The binder, an antibody Fv, covered a surface of a bacterial NADPH-dependent FMN reductase formed by an arginine-rich loop, the helix following it, a neighbouring strand and several flanking loops. All structures and binding effects described here came from computation rather than measurement.

Target sequence: MDIISLCGSLRRHSLNRMLLELAGECLPPQATMQVCDWRALPPLDADLLATGMPESVHQLRERIRRADAIVLATPEYNFSIPGMFKNALDWISRGDDQPFRHKPVALVSASPGPLGGARVQYELRKVLQCMEADVLARPEVFVGQAAQKFDSQGLCTDAATRSFVTAQMQALGRLVAQHRRLHDSAQIPGLHD

Starting design: VH: QVQLVQSGAEVKKPGASVKVSCKASGYEFTHLYIEWVRQAPRQGLEWMGEIWVAFGNTRLNQKFKDRVTMTRDTSTSTVYMELSSLRSEDTAVYYCARDNFLTNMDYWGQGTLVTVSS VL: DIVMTQTPLSLSVTPGQPASISCRSSQSAKVDGFDEYLYWYLHKPGQPPQLLIYEVSKRLSGVPDRFSGSGSGTDFTLKISRVEAEDVGVYYCMQEGPLTLTFGGGTKVEIK

Predicted starting complex, target first:
Amino acid sequence: MDIISLCGSLRRHSLNRMLLELAGECLPPQATMQVCDWRALPPLDADLLATGMPESVHQLRERIRRADAIVLATPEYNFSIPGMFKNALDWISRGDDQPFRHKPVALVSASPGPLGGARVQYELRKVLQCMEADVLARPEVFVGQAAQKFDSQGLCTDAATRSFVTAQMQALGRLVAQHRRLHDSAQIPGLHD
Amino acid sequence: QVQLVQSGAEVKKPGASVKVSCKASGYEFTHLYIEWVRQAPRQGLEWMGEIWVAFGNTRLNQKFKDRVTMTRDTSTSTVYMELSSLRSEDTAVYYCARDNFLTNMDYWGQGTLVTVSS
Amino acid sequence: DIVMTQTPLSLSVTPGQPASISCRSSQSAKVDGFDEYLYWYLHKPGQPPQLLIYEVSKRLSGVPDRFSGSGSGTDFTLKISRVEAEDVGVYYCMQEGPLTLTFGGGTKVEIK
């Protein structure tokens, strides 16, 4: 199972980057995770798009299209998606196809406060619904008071957090398996959709 | 207790390649980044790139991107920097440094002198 | 490409006197509009570089309180309130951007 992940924080030393590391440790057997870097994408601009899709955008879209599943880890800025991360998602949605269409997606978030990014995840679910993604319904992972759950070297020291992330990665694996079965059945005319 | 131990000095001819190793100990190797920095004689410090050890992702200085490769081996807690198509201007001391969650380049290797001469 | 300009290129300081090193960036050090990733390093002869200051003004544990960093945006300063013999070396500012890490040209500090 080939998993792609995106981190919504521009900060190199973010709680959400450490949460992605934890997710990578908690993968089911035979799964791998690679992080895609979106930080070089330009601001979305209709005039720029009219001259042709930037190569960086094309490469990111293709990598998402090839992946079996996507993990998104993001902080919450002003109750919502960080502006530059939303710009990256907007770029990914440009074109004749949707790389996220039917894609299994898991959402994780961490914050210093008690809500653990719950508000940003509901904003993301709306965006991903527009992009036709298959977002994992359960379990949800909101890592509240996250500064207390990772040490100064980025190691997760909270057993409950590790257990929740493990359960979510296993559920993501089951969703991928279900998606593969539906895809195989769709090779029979009239069963697709 | 944190240590970064680099491979020994090397002498190379123009057009060759060099692969410098950096072995980490005393911390959780896979949870941090390793930066590579060089200093040519009578010059300042120059960032070459970094590797996110957990995932193998790299960010490379565009000056070197076609000539530099950074890799890691998690089983030996070692990162590698390989610089190809060597020129005399690549004569420098090459450092690896640890990128801590709270800081950047808080522990450094001892440096590896690479001399490129015809 | 970010350019970091340090001034002066060198300082000769009487022991016990203050020193001030300036660093100017061609691009703002702010990330997400809030955090500023600006660092100061000291490279002593015969040793690898050592970190002194991170996030503009935060001293690394074990760094003497005679070192202080300040500034915002594109202009930053390292001050040494009283220069001591062990402070000799080349000081570098470094800016962490989204794509690159960029060092300043360095400022050599010597004792007179």
């Amino acid at each position: 199972m080939d998993i792609i992940s995106l981190c919504g924080s521009l900060r190199r030393h973010s709680l959400n980057r450490m949460l992605l590391e934890l997710a990578g440790e908690c993968l089911p057997p035979q799964a791998t995770m690679q992080v895609c870097d979106w930080r070089a994408l330009p601001p979305l601009d209709a005039d720029l798009l009219a001259t042709g899709m930037p190569e960086s955008v094309h490469q990111l879209r293709e990598r998402i299209r090839r992946a079996d599943a996507i993990v998104l880890a993001t902080p919450e800025y002003n109750f919502s998606i960080p502006g530059m991360f939303k710009n990256a998602l907007d770029w990914i949605s440009r074109g004749d196809d949707q790389p996220f269409r039917h894609k299994p997606v898991a959402l994780v978030s961490a914050s210093p406060g008690p809500l653990g990014g719950a508000r940003v995840q509901y904003e993301l679910r709306k965006v991903l619904q527009c992009m036709e993604a298959d977002v994992l319904a359960r379990p949800e992972v909101f890592v509240g008071q996250a500064a207390q759950k990772f040490d100064s070297q980025g190691l997760c020291t909270d057993a409950a957090t590790r257990s929740f992330v493990t359960a979510q990665m296993q559920a993501l694996g089951r969703l991928v398996a279900q998606h593969r079965r539906l895809h195989d059945s769709a090779q029979i005319p009239g069963l697709h959709d | 207790q944190v240590q970064l131990v680099q491979s020994g000095a090397e002498v190379k001819k123009p057009g060759a390649s060099v692969k410098v190793s950096c072995k980490a100990s005393g911390y959780e190797f896979t949870h941090l980044y390793i930066e590579w920095v060089r200093q040519a004689p009578r010059q300042g410090l120059e960032w070459m790139g970094e590797i996110w050890v957990a995932f193998g992702n790299t960010r490379l200085n565009q000056k070197f991107k076609d000539r530099v490769t950074m890799t890691r081996d998690t089983s030996t807690s070692t990162v590698y920097m390989e610089l190809s198509s060597l020129r005399s201007e690549d004569t420098a001391v090459y450092y690896c440094a640890r990128d801590n969650f709270l800081t950047n380049m808080d522990y450094w290797g001892q440096g590896t002198l690479v001399t490129v001469s015809s | 490409d970010i350019v970091m300009t340090q001034t002066p290129l060198s300082l000769s300081v009487t022991p016990g006197q203050p020193a001030s090193i300036s660093c100017r960036s061609s691009q703002s050090a702010k990330v997400d509009g809030f955090d500023e990733y600006l660092y100061w390093y000291l490279h002593k002869p015969g040793q690898p570089p050592q970190l002194l200051i991170y996030e503009v003004s935060k001293r690394l544990s074990g760094v003497p309180d005679r070192f202080s960093g300040s500034g915002s945006g594109t202009d930053f300063t390292l001050k040494i309130s009283r220069v001591e013999a062990e402070d000799v070396g080349v000081y570098y500012c470094m800016q962490e951007g989204p794509l690159t890490l960029t060092f300043g040209g360095g400022t050599k500090v010597e004792i007179k």

Numbering ran sequentially along each chain, not by an antibody scheme. Binder residues are prefixed VH or VL, and unprefixed residues belong to the target. Initially, VH E35, VH E50, VH D99 and VL E96 formed salt bridges with R12 in the basic loop. VH W52 and VH F55 lay across the helix at E21 and the strand at V35.

Trial 1 combined VH F101P, at a CDR-H3 phenylalanine resting on H13 and M18, with VL Y37E, at a CDR-L1 tyrosine lying against R11. Predicted affinity was higher than for the starting design, and the variant became the running best. The proline kept the phenylalanine's partners, the glutamate only grazed R11, and VL F34 settled against that arginine. A stiffer loop or better charge complementarity may have contributed.

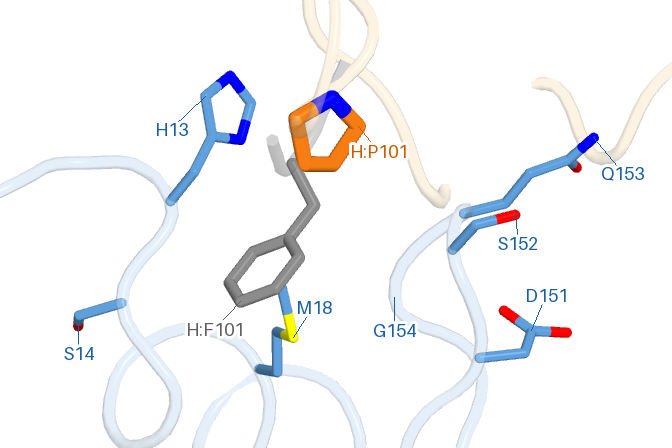
VH F101P near H13 and M18, with the old side chain gray, the new one orange and target residues blue. Only one of the repeated predictions is pictured each time, with dashes for its possible hydrogen bonds; the description keeps to bonds found in a majority of the models.

Trial 2 introduced VH E28T, where the glutamate touched L155, and VH L102Y, where the leucine now lacked a stable partner. Computed binding went up, and both substitutions were kept. The threonine brushed Q153 while the tyrosine lay against S152, suggesting that the larger ring reached this loop more easily, although neither substitution was tested alone.

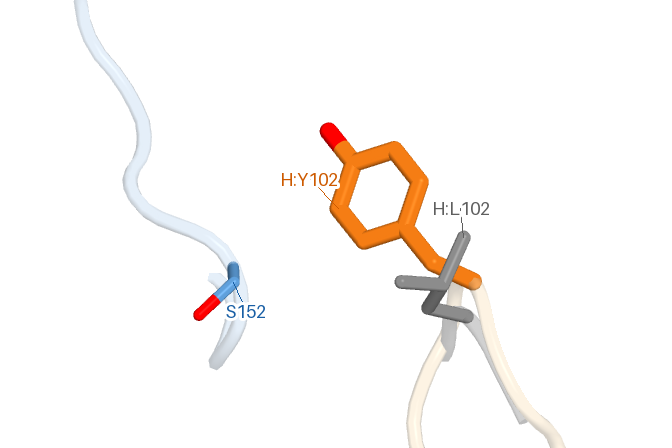
VH L102Y beside S152.

In trial 3, VH R98H replaced an arginine that skimmed Q153, and VL F34Y a phenylalanine resting on R11. Predicted affinity was essentially unchanged, so the running best stood. The histidine found no lasting partner, whereas the tyrosine kept R11 and hydrogen-bonded to Y77. Losses elsewhere, including the hydrogen bond between VH D99 and H13, may have offset this.

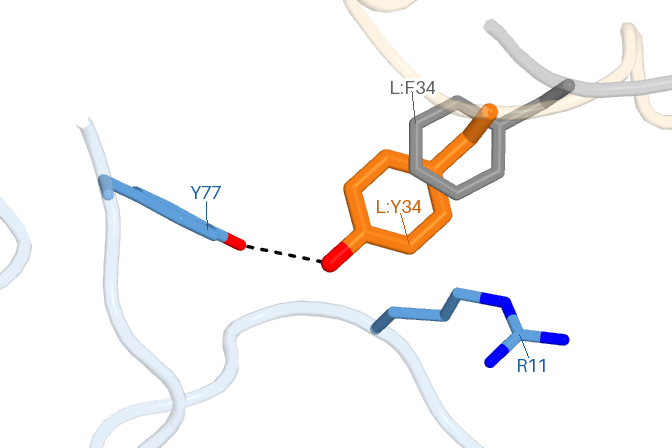
VL F34Y with R11 and Y77.

Trial 4, VH D99E, lengthened a CDR-H3 aspartate that formed a salt bridge with R12 and a hydrogen bond with H13. The substitution was predicted to diminish binding and was dropped. Glutamate preserved both interactions, so the contacts did not explain the result; its extra methylene may have strained the fit.

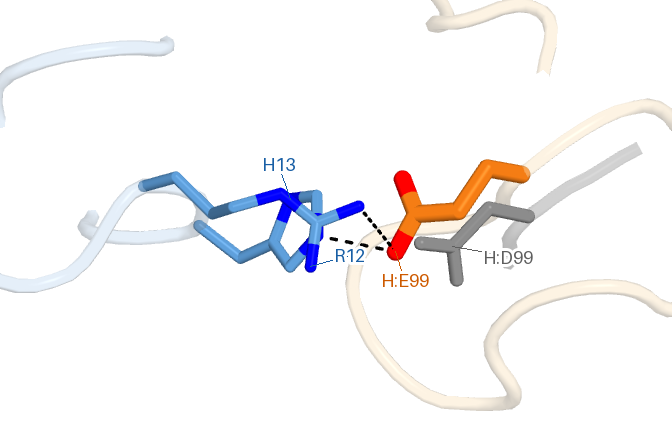
VH D99E with R12 and H13.

Trial 5 altered CDR-H2 through VH A54V and VH N57D. The alanine had lightly touched E21, and the asparagine had hydrogen-bonded to the backbone of V35. A large predicted loss ruled the pair out. The complex could not be modelled reliably, leaving both added bulk and added charge as possible causes.

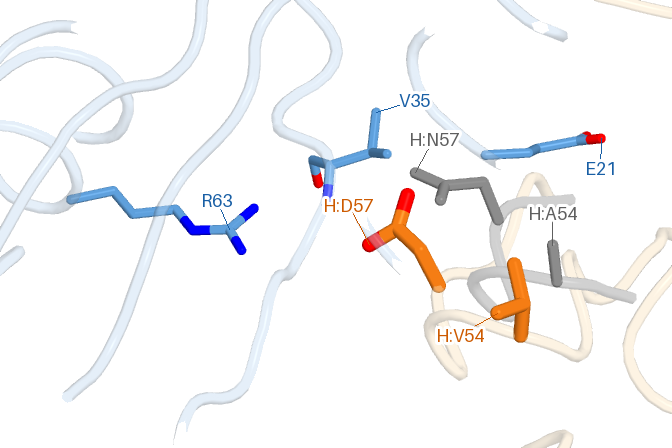
VH N57D and VH A54V near E21 and V35.

Trial 6 paired VH W52Y with VH R59Y. The tryptophan had spanned R17, E21 and V35 and hydrogen-bonded to E21, while the arginine had touched R12, close to its positive charge and that of R39. Computed binding went down sharply, and neither substitution was retained. No dependable binding geometry emerged. Tyrosine perhaps could not reproduce the indole's breadth and hydrogen bond, but the two effects were not separable.

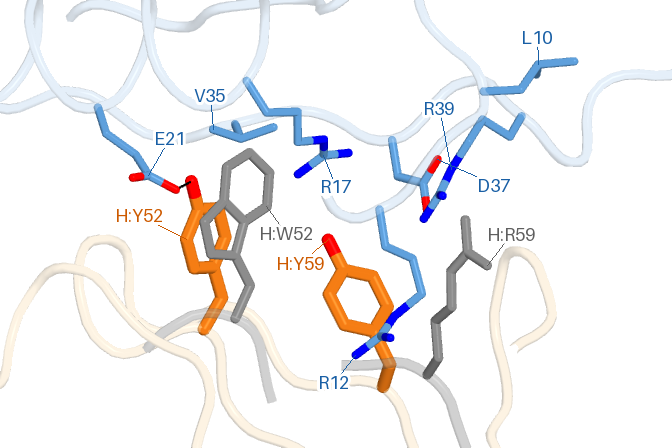
VH W52Y and VH R59Y among R12, R17, E21, V35 and R39.

With VH D99H, trial 7 returned to the aspartate that engaged R12 and H13. Predicted affinity was lower, and the aspartate stayed. Histidine still hydrogen-bonded to H13 but made no salt bridge with R12. Together with the glutamate variant, this suggested that both negative charge and short reach mattered here.

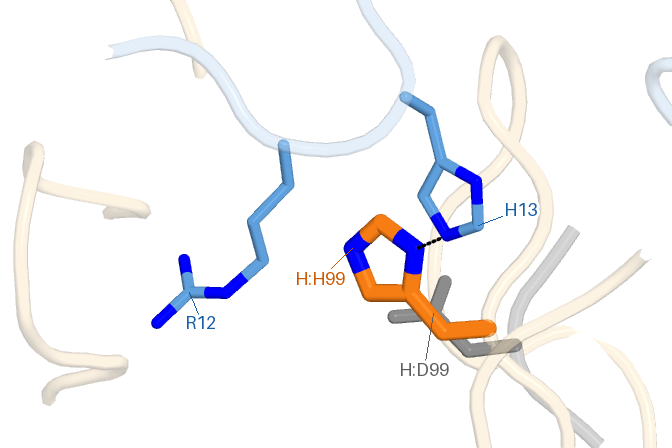
VH D99H with R12 and H13.

Trial 8 made VH N57D alone, replacing the asparagine bonded to the V35 backbone. It was expected to hurt binding severely and was discarded. Again the binder could not be placed with confidence, so this substitution sufficed to account for trial 5. Aspartate lacks the amide's hydrogen-bond donor, which the strand backbone probably required, and nearby D37 may have repelled it.

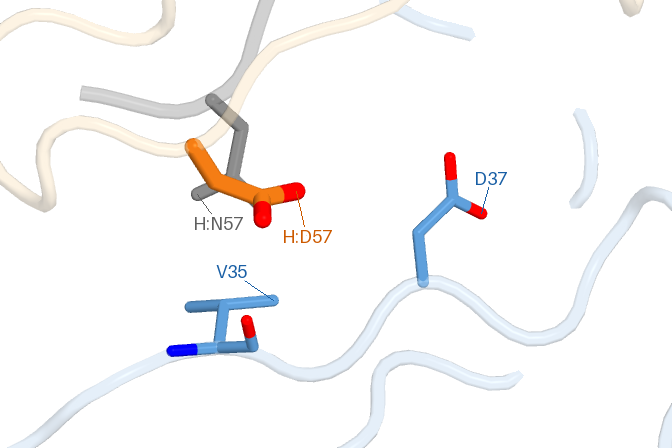
VH N57D near V35 and D37.

In trial 9, VH L32G removed a CDR-H1 side chain that leaned on Q153. This was predicted to boost binding and entered the running best. The glycine backbone hydrogen-bonded to E21, as did VH H31. Glycine's small size and flexibility plausibly let the loop fit the helix more closely.

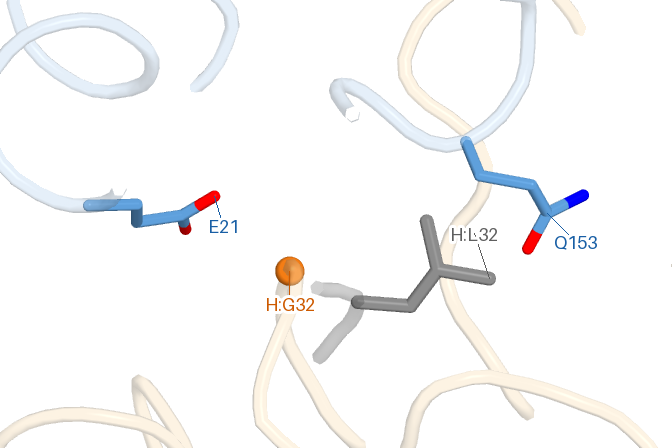
VH L32G with E21 and Q153.

Trial 10 combined VH R98L, at an arginine now hydrogen-bonded to Q153, with VL F34Y, at the ring contacting R11. The result was a predicted loss, and both were set aside. Leucine scarcely reached Q153, while tyrosine again bonded to Y77. The lost arginine bond was a plausible cause, since the neutral trial 3 had no such bond to lose.

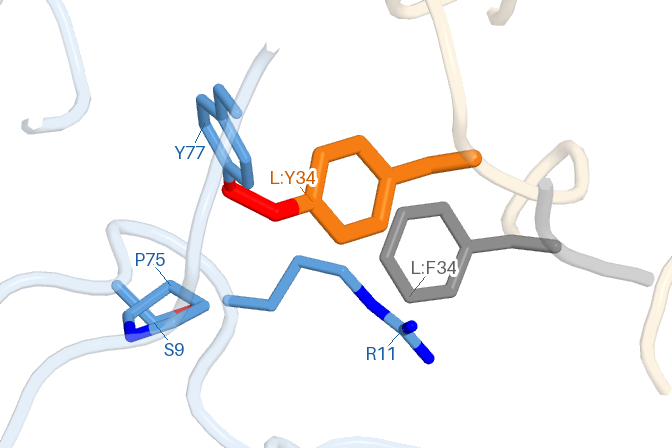
VL F34Y near R11 and Y77.

Trial 11 placed VL G33P at a CDR-L1 glycine with no persistent target contact. Computed binding held roughly level, and the glycine was kept. Proline likewise stayed clear of the target, and a new salt bridge between VL D35 and R11 brought no evident net benefit.

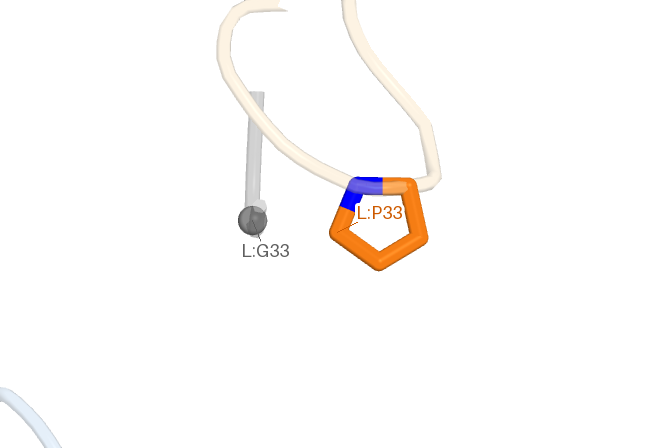
VL G33P, with the earlier binder superimposed on the new pose.

Trial 12 brought together VH N104G, at an asparagine grazing R12 and H13, and VL D35T, at an aspartate without a regular partner. The pair gave a predicted gain and was carried forward. The glycine only skimmed H13, but the threonine met R11, the VH N100 backbone bonded to H13, and VH Y102 bonded to the F150 backbone. Either a resettled CDR-H3 or the added packing could have been responsible.

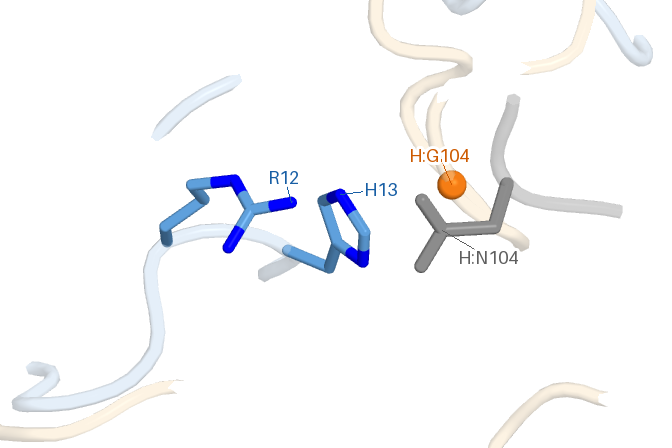
VH N104G beside R12 and H13.

Trial 13, VL V31L, enlarged a CDR-L1 valine that touched L10. The substitution was expected to help binding and was adopted. Leucine reached both L10 and R11, and VL D32 gained a salt bridge with R11, although VH E50 lost its bridge to R12. The longer side chain probably filled the space beside the basic loop better.

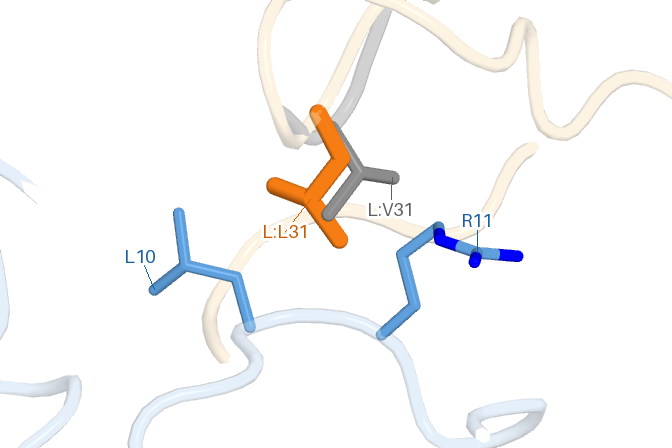
VL V31L with L10 and R11.

In trial 14, VH R59Y replaced the arginine now lying against R39, and VL L31Q the leucine covering L10 and R11. Computed binding went down, leaving the running best in place. The tyrosine rested on D37, but the glutamine made only glancing contact with the leucine's partners. Lost nonpolar packing may have outweighed any relief of charge repulsion.

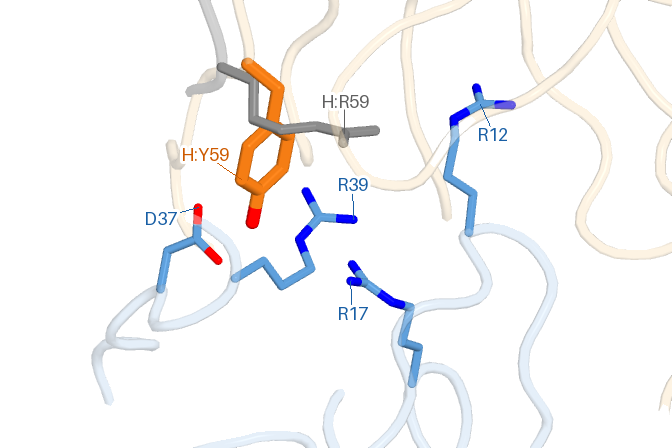
VH R59Y near D37 and R39.

Trial 15 tested VL E96I at a CDR-L3 glutamate that held R12 through a salt bridge and a hydrogen bond to its backbone. Predicted affinity was lower, so the glutamate remained. Isoleucine still touched R12 but could make neither polar interaction, which likely explained the decline.

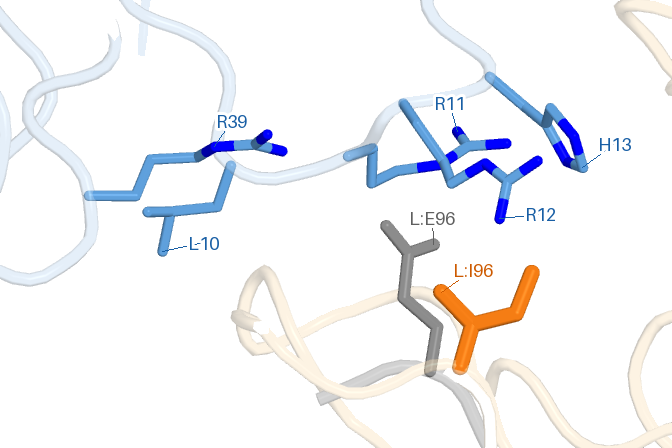
VL E96I beside R11, R12 and H13.

Trial 16 joined VH Y27W, at a tyrosine just reaching Q153, to VL L101F, at a leucine against R12. The pair was predicted to diminish binding and was not taken up. Both new rings contacted those same partners, but VH H31 lost its hydrogen bond to E21 and VH E35 its salt bridge with R12. Although other salt bridges formed, the added bulk may have disturbed better-placed polar contacts.

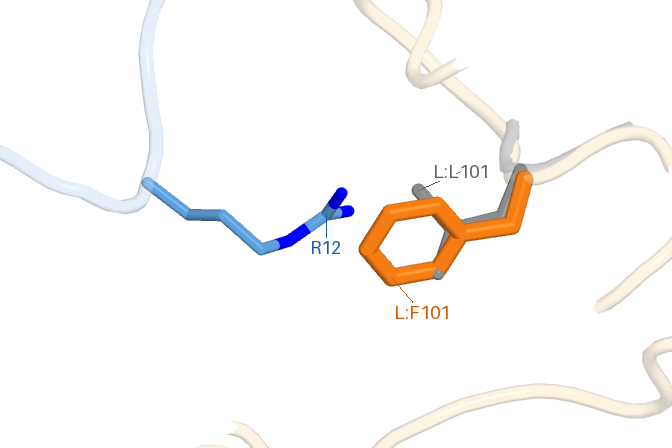
VL L101F beside R12.

The best design overall was that of trial 13, with far higher predicted affinity than the start. It carried VH E28T, VH L32G, VH F101P, VH L102Y and VH N104G, together with VL V31L, VL D35T and VL Y37E.

Final design: VH: QVQLVQSGAEVKKPGASVKVSCKASGYTFTHGYIEWVRQAPRQGLEWMGEIWVAFGNTRLNQKFKDRVTMTRDTSTSTVYMELSSLRSEDTAVYYCARDNPYTGMDYWGQGTLVTVSS VL: DIVMTQTPLSLSVTPGQPASISCRSSQSAKLDGFTEELYWYLHKPGQPPQLLIYEVSKRLSGVPDRFSGSGSGTDFTLKISRVEAEDVGVYYCMQEGPLTLTFGGGTKVEIK

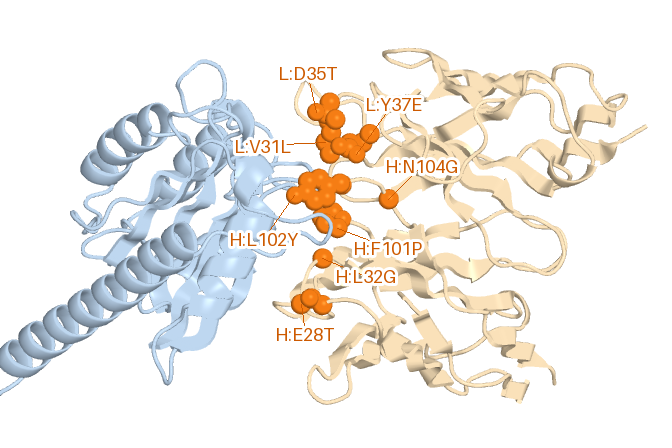
The final complex, with the target pale blue, the binder pale orange and side chains differing from the start as orange spheres.

At the basic loop, the predictions favored well-placed acids: VH E35, the short VH D99 and VL E96 around R12, with VL D32 and VL E37 facing R11. Beside them they preferred leucine at VL 31, covering L10 and R11. Across the helix and strand, the best models used the broad aromatic rings of VH W52 and VH F55, a neutral amide at VH 57 for the V35 backbone, and glycine at VH 32 next to E21. VH P101 and VH Y102 covered M18 and the loop around S152, though their individual contributions remained unresolved.

The predictions argued most strongly against aspartate at VH 57 and against tyrosines at VH 52 and VH 59 together. They also disfavored lengthening VH D99, removing its charge or that of VL E96, and enlarging VH Y27 and VL L101 at once.